User: An isoleucine sits on a target strand whose backbone is open for pairing, just after a run of positively charged residues. What does a binder need at such a site?

The target is a Pseudomonas HTH luxR-type domain-containing protein: MNAHLFPHIGKVIASTGSRHFPRMLHDLILTQLAVDATHITQLQVSPEGHTRRKISPVYTDSVTAGSAEPPAAQLHLTRRKDDMRYVLSVYRSPPSACFSAQERSLLQDFSTLLLPMVEKHINAIQPCRTVSDPVVAQNHGLDTLRRRIEERLVQSGLNLSKRELEVCVGLLAGRTAPELAEQLALKVNTIESYLKRASVKLGISGRHSLLRWMYATQEGAAVS

The starting design is a 63-residue minibinder: SNDFDLIKQEGDIFVYRREDKYGTSYYLIASKNVYKDIMFSAKTEEEAERGIREAIEELRALQ

The predicted pose of the binder on its target:
Amino acid sequence: MNAHLFPHIGKVIASTGSRHFPRMLHDLILTQLAVDATHITQLQVSPEGHTRRKISPVYTDSVTAGSAEPPAAQLHLTRRKDDMRYVLSVYRSPPSACFSAQERSLLQDFSTLLLPMVEKHINAIQPCRTVSDPVVAQNHGLDTLRRRIEERLVQSGLNLSKRELEVCVGLLAGRTAPELAEQLALKVNTIESYLKRASVKLGISGRHSLLRWMYATQEGAAVS
Amino acid sequence: SNDFDLIKQEGDIFVYRREDKYGTSYYLIASKNVYKDIMFSAKTEEEAERGIREAIEELRALQ
Repeated sequence: MNAHLFPHIGKVIASTGSRHFPRMLHDLILTQLAVDATHITQLQVSPEGHTRRKISPVYTDSVTAGSAEPPAAQLHLTRRKDDMRYVLSVYRSPPSACFSAQERSLLQDFSTLLLPMVEKHINAIQPCRTVSDPVVAQNHGLDTLRRRIEERLVQSGLNLSKRELEVCVGLLAGRTAPELAEQLALKVNTIESYLKRASVKLGISGRHSLLRWMYATQEGAAVS
Repeated sequence: SNDFDLIKQEGDIFVYRREDKYGTSYYLIASKNVYKDIMFSAKTEEEAERGIREAIEELRALQ
């Protein structure tokens, strides 16, 4: 299948609750469908069984390709969760063609993956209403990725130390060794040592092998 | 405005409308009894009326 799809999924998961999520989501959609903008919205429609006469978006965010003109085409998909609605919208700018029936069906199928990711992202930022701080938002996304890595470790019967896991999480989230060194108040050589020790424990040979290990059932083919 | 206004209710089906800065109208059709919502946009009143009718029919068929 598409060799780039799986790493994009990892980037979206890792960005959960951070300011980077909309861009990562947009890039993931682009692996399957040509779009110029992606918009995510949360609405509350019927709180506690009461019908509202007016509803406002509780949350919105978007990524645009810089067009000032109205879109030539758009698609909207919704996920209902209790009284909440999570809306994924995609747009094409002129002179692009409208979305075909095949493209609509593709996005509908893909939305079964995408909309739960949107829900998790929005929920991760809403319990922390003071989360204008990018560091706090990034930590929520990293915790999501940490849980998924821990599940993979359990399934494989493997263990990492807390430091080794932290370094692996950061690298899978797309951070560089210097960035992790700064974040963790460690030297770059120390980060590299943790990666080497983790690699030995996992039976892999570095950063690209870590990505392949994380997604091993689909990463048996070349990743690039 | 980013607000959706309730413009129509047919029994358990609710129709909400919002308009953007370009004059495009957005519709959210929701039901108390069906776990499916329909959202679409329209640039003309005729498109909107057809879209609302079709959405209500689809939701009623699922009841």

Model: Structures and binding outcomes here are all computed predictions, not measurements. The binder's first strand pairs with target Arg53 and Ile55, while its third and fourth strands lie against target Gln74, His76 and Val87.

User: The first round changes binder leucine 28 to tryptophan and aspartate 37 to serine. Leu28 grazes target Leu43, Val45 and Ile55; Asp37 forms a salt bridge with target Arg85. Any binding penalty?

Model: Yes, a large predicted penalty. No reliable complex emerges. Added bulk or the lost charge could be responsible.

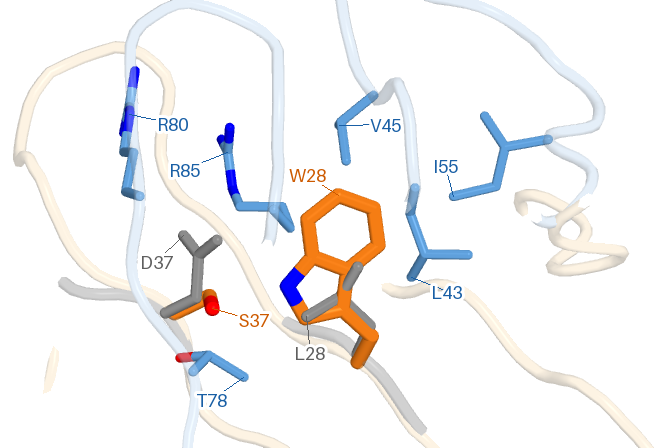
Leucine 28 to tryptophan and aspartate 37 to serine, overlaid on the earlier pose near target Ile55 and Arg85, with old side chains gray, new ones orange and target residues blue. In every panel, a dashed line is a polar contact in that particular model; a bond that most other predictions lack is treated as absent in the text.

User: On strand four, Met39 rests on target His76 and Val87, and Phe40 brushes that histidine. Do methionine 39 to glutamate and phenylalanine 40 to threonine strengthen binding?

Model: No, predicted binding is much weaker. The binder has no dependable placement, perhaps because a charge suits that partly nonpolar patch poorly, though either mutation could contribute.

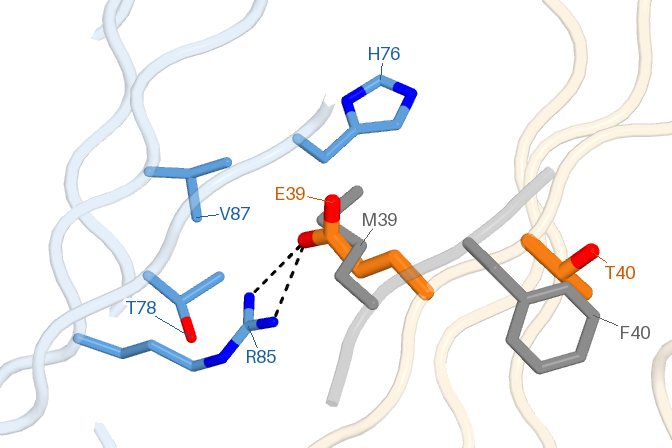
Methionine 39 to glutamate and phenylalanine 40 to threonine, near target His76 and Val87.

User: Binder Ser41 lies against target Gln74. Would serine 41 to phenylalanine disrupt binding?

Model: Yes, modelled binding suffers. The pose becomes uncertain, possibly because the ring needs more room than is available.

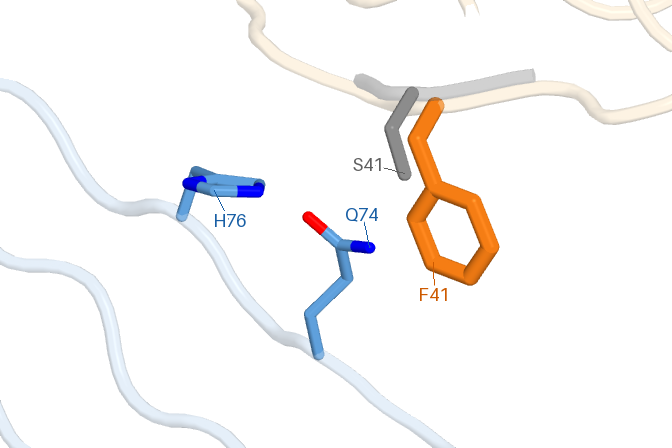
Serine 41 to phenylalanine, beside target Gln74 and His76.

User: Tyr35, in a binder loop, leans on target Arg80. Is the effect of tyrosine 35 to asparagine positive, negative or null?

Model: Strongly positive in the prediction, making this the best design so far. Asn35 hardly reaches Arg80, but binder Asp37 gains a salt bridge to that arginine, and binder Leu28 settles on target Ile55. Contacts with target Thr51 and Gln74 loosen. Removing the ring may free Arg80 to meet the aspartate.

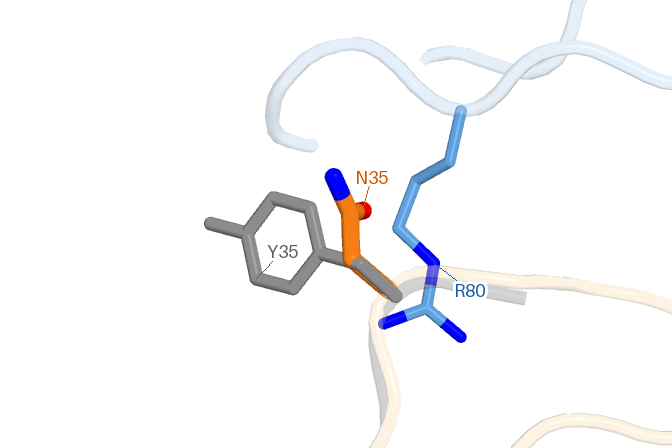
Tyrosine 35 to asparagine, beside target Arg80.

User: Phe4, on strand one, touches target Leu43 and Ile55 and shares a backbone hydrogen bond with the latter. After phenylalanine 4 to tyrosine, does binding go down?

Model: Yes, it is predicted to fall sharply. Tyr4 keeps the backbone bond and Leu43 contact but stops packing against Ile55. The hydroxyl probably fits this greasy spot poorly.

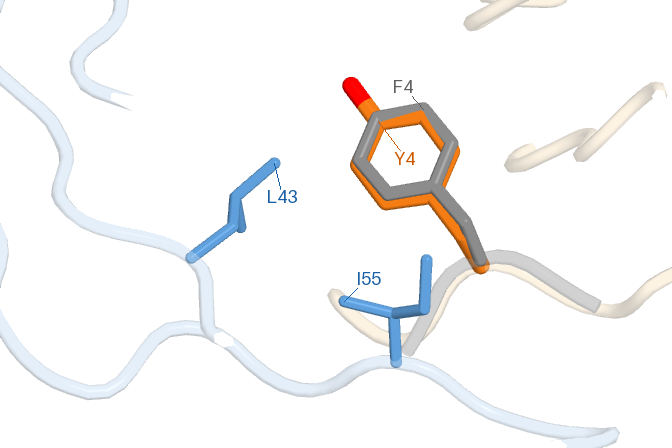
Phenylalanine 4 to tyrosine, beside target Leu43 and Ile55.

User: Along that strand, Asp5 pairs with target Lys54, and Leu6 meets target Arg53 through packing and a backbone hydrogen bond. Is aspartate 5 to tyrosine with leucine 6 to aspartate an upgrade?

Model: Yes, a predicted upgrade, and both carry forward. Tyr5 lies against target Arg52 and Lys54, while Asp6 adds a salt bridge to Arg53. Binder Asp3 takes over the Lys54 bridge, and binder Phe14 and Tyr16 reach Arg53. The acids seem better placed along this basic stretch, although neither mutation alone can be credited.

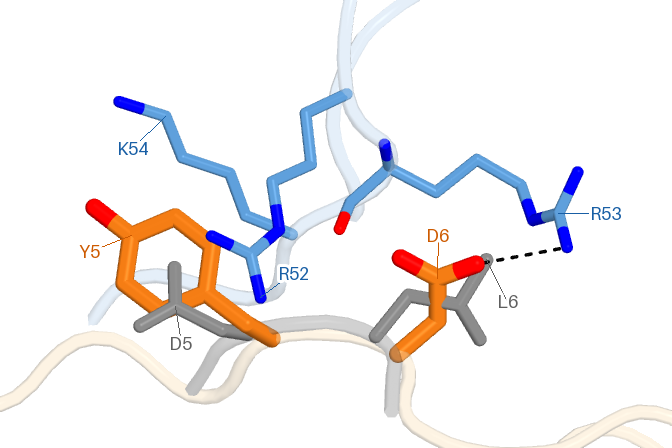
Aspartate 5 to tyrosine and leucine 6 to aspartate, along target Arg52, Arg53 and Lys54.

User: Next come aspartate 6 to leucine and lysine 36 to arginine. Asp6 bridges to target Arg53, and loop residue Lys36 skims target Arg80 and Gln108. Any penalty?

Model: Yes, a computed penalty. Arg36 makes a backbone hydrogen bond to Arg80, but Leu6 cannot keep the salt bridge. That suggests the aspartate matters, without isolating its effect.

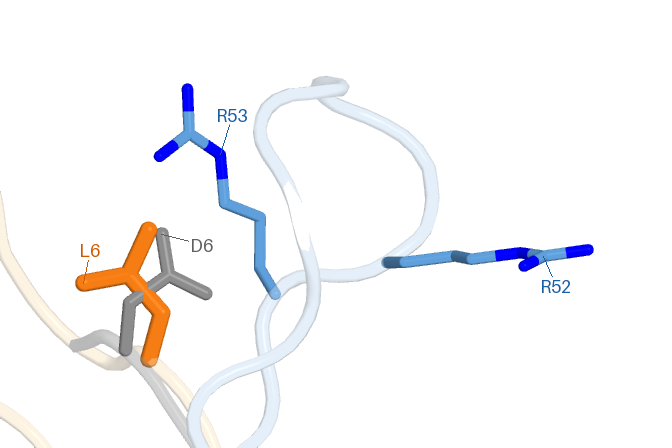
Aspartate 6 to leucine, near target Arg52 and Arg53.

User: Leu28, on strand three, contacts target Ile55, and Ser41 can still reach target Gln74. Do leucine 28 to phenylalanine and serine 41 to threonine give stronger binding?

Model: No, predicted binding is comparable, so neither is kept. Thr41 touches Gln74, and Phe28 adds target Leu43 and Arg85. Other binder residues lose packing against target His76, Thr78 and Arg85, which may cancel the gain.

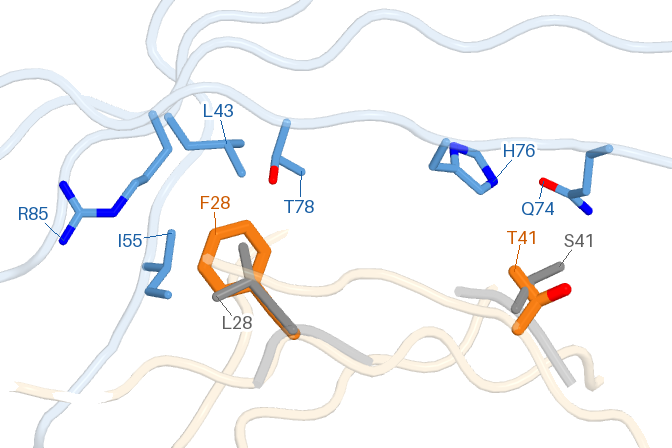
Leucine 28 to phenylalanine and serine 41 to threonine, near target Leu43, Ile55, Gln74 and Arg85.

User: Would phenylalanine 14 to glutamate with methionine 39 to alanine disrupt binding? Phe14, on strand two, touches target Arg53; Met39 now covers target His76, Thr78 and Val87.

Model: Yes, severe disruption is expected. Ala39 loses Thr78, Glu14 leaves Arg53, and the binder shifts, breaking its backbone bond to that arginine. Both larger nonpolar side chains may help hold it in register.

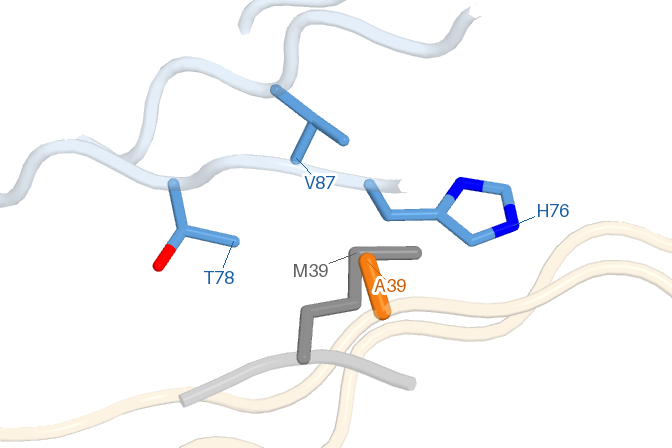
Methionine 39 to alanine, facing target His76, Thr78 and Val87.

User: Binder Asn35 grazes target Arg80, and Met39 covers that same patch. Which way do asparagine 35 to threonine and methionine 39 to phenylalanine move affinity?

Model: The predicted effect is negative. Both keep their partners, while binder Ser41 slips off target Gln74 and binder Leu28 gains target Arg85. A rigid ring may fit less well than methionine, but the contacts give no clear cause.

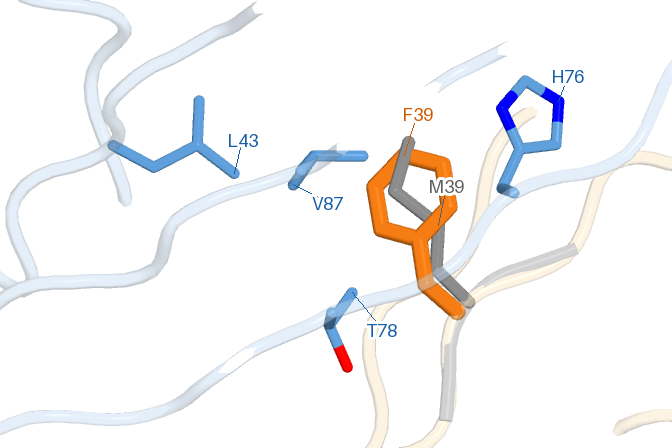
Methionine 39 to phenylalanine, among target Leu43, His76, Thr78 and Val87.

User: With only methionine 39 to glutamine, over target His76, Thr78 and Val87, does binding drop?

Model: Yes, modelled binding drops steeply. Gln39 hydrogen-bonds to Thr78 but gives up the packing, and the binder moves. Glutamine is about methionine's size, so polarity is the likely problem.

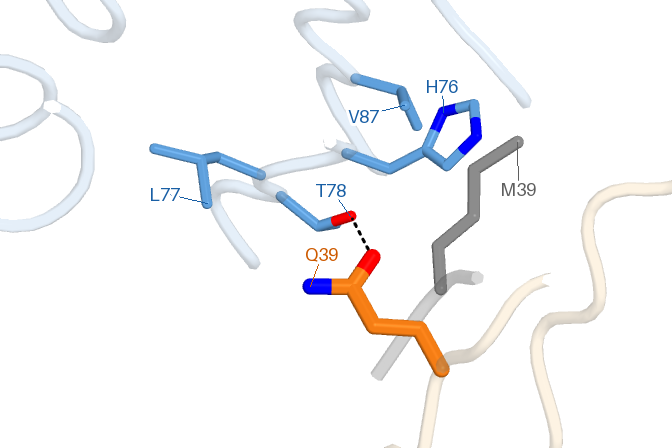
Methionine 39 to glutamine, near target His76, Thr78 and Val87.

User: Thr24, on strand three, just brushes target Gln74, as Lys36 does target Arg80 and Gln108. Is threonine 24 to asparagine with lysine 36 to tryptophan an upgrade?

Model: No, a major predicted downgrade. Both new residues stay at the fringe, and binder Ser41 loses Gln74. These small changes don't explain so large a fall.

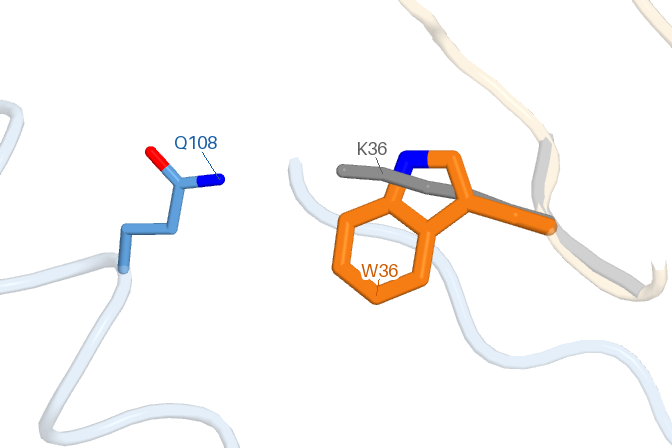
Lysine 36 to tryptophan, near target Gln108.

User: In the binder's loops, Asp3 bonds with target Lys54 and Ser56, while Tyr22 bonds to target Ala68's backbone and rests on target Pro70. Any penalty from aspartate 3 to lysine and tyrosine 22 to glutamate?

Model: Yes, a heavy one is predicted. No convincing complex forms. Lys3 may repel Lys54, and losing the tyrosine may release the other end of the interface.

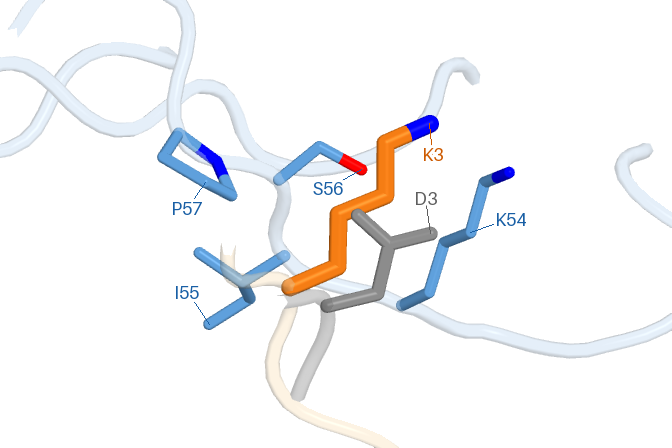
Aspartate 3 to lysine, overlaid on the earlier pose near target Lys54 and Ser56.

User: Binder Phe4 sits on target Leu43 and Ile55. Does phenylalanine 4 to leucine tighten binding?

Model: No, the variant is expected to bind far more weakly. Its placement is unresolved. Hydrophobicity alone seems insufficient here, and the ring's size and flat shape probably matter.

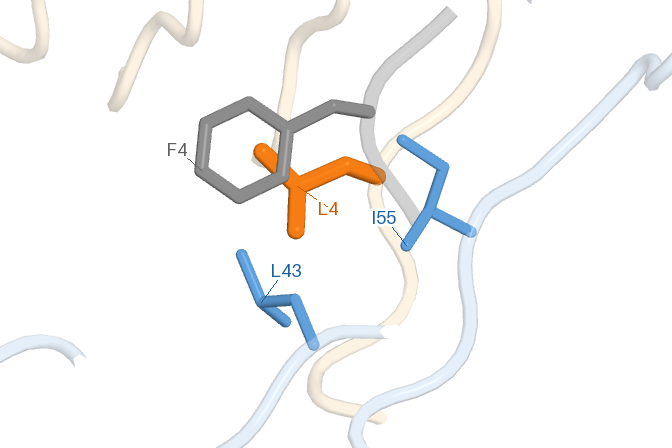
Phenylalanine 4 to leucine, beside target Leu43 and Ile55.

User: Would methionine 39 to asparagine disrupt binding, given the methionine's contacts with target His76, Thr78 and Val87?

Model: Yes, predicted binding is badly disrupted. There is no trustworthy pose; asparagine is probably too short and polar to cover the patch.

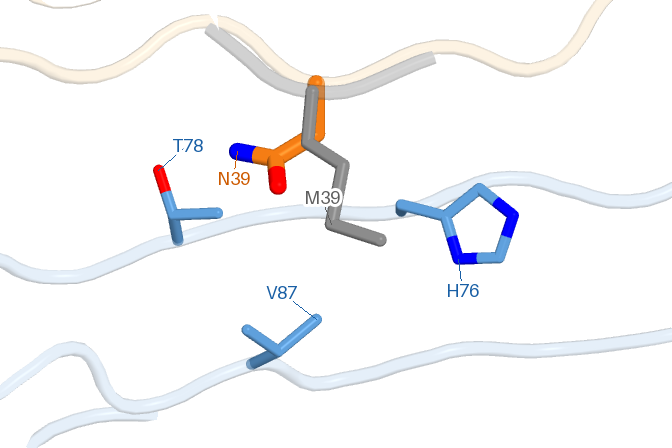
Methionine 39 to asparagine, overlaid on the earlier pose near target His76, Thr78 and Val87.

User: Which design comes out best overall?

Model: The one combining tyrosine 35 to asparagine, aspartate 5 to tyrosine and leucine 6 to aspartate. It is predicted to bind far better than the start, with a confidently modelled interface.

Its sequence is: SNDFYDIKQEGDIFVYRREDKYGTSYYLIASKNVNKDIMFSAKTEEEAERGIREAIEELRALQ

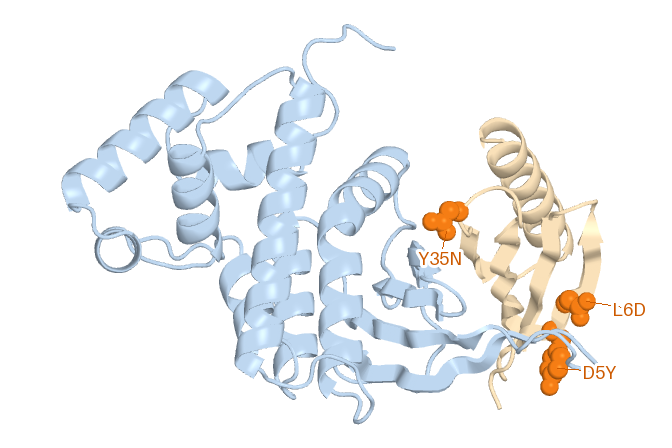
The final complex, with the target pale blue, the binder pale orange and side chains that differ from the start as orange spheres.

User: What does this target want from a binder?

Model: The predictions favor a binder strand paired with target Arg53 and Ile55, supported by two nonpolar anchors: binder Phe4 on target Leu43 and Ile55, and flexible binder Met39 across target His76, Thr78 and Val87.

Around these, they favor acids facing the target's positive charges: binder Asp3 at target Lys54, Asp6 at Arg53, and Asp37 at Arg80 and Arg85. The favored binder also lays Tyr5 along the basic stretch and has a compact asparagine at position 35.

They argue against tyrosine or leucine at binder position 4, polar residues at 39, and bulky rings such as tyrosine at 35 or phenylalanine at 41. Removing the three acids also looks risky, though each loss comes paired with another mutation.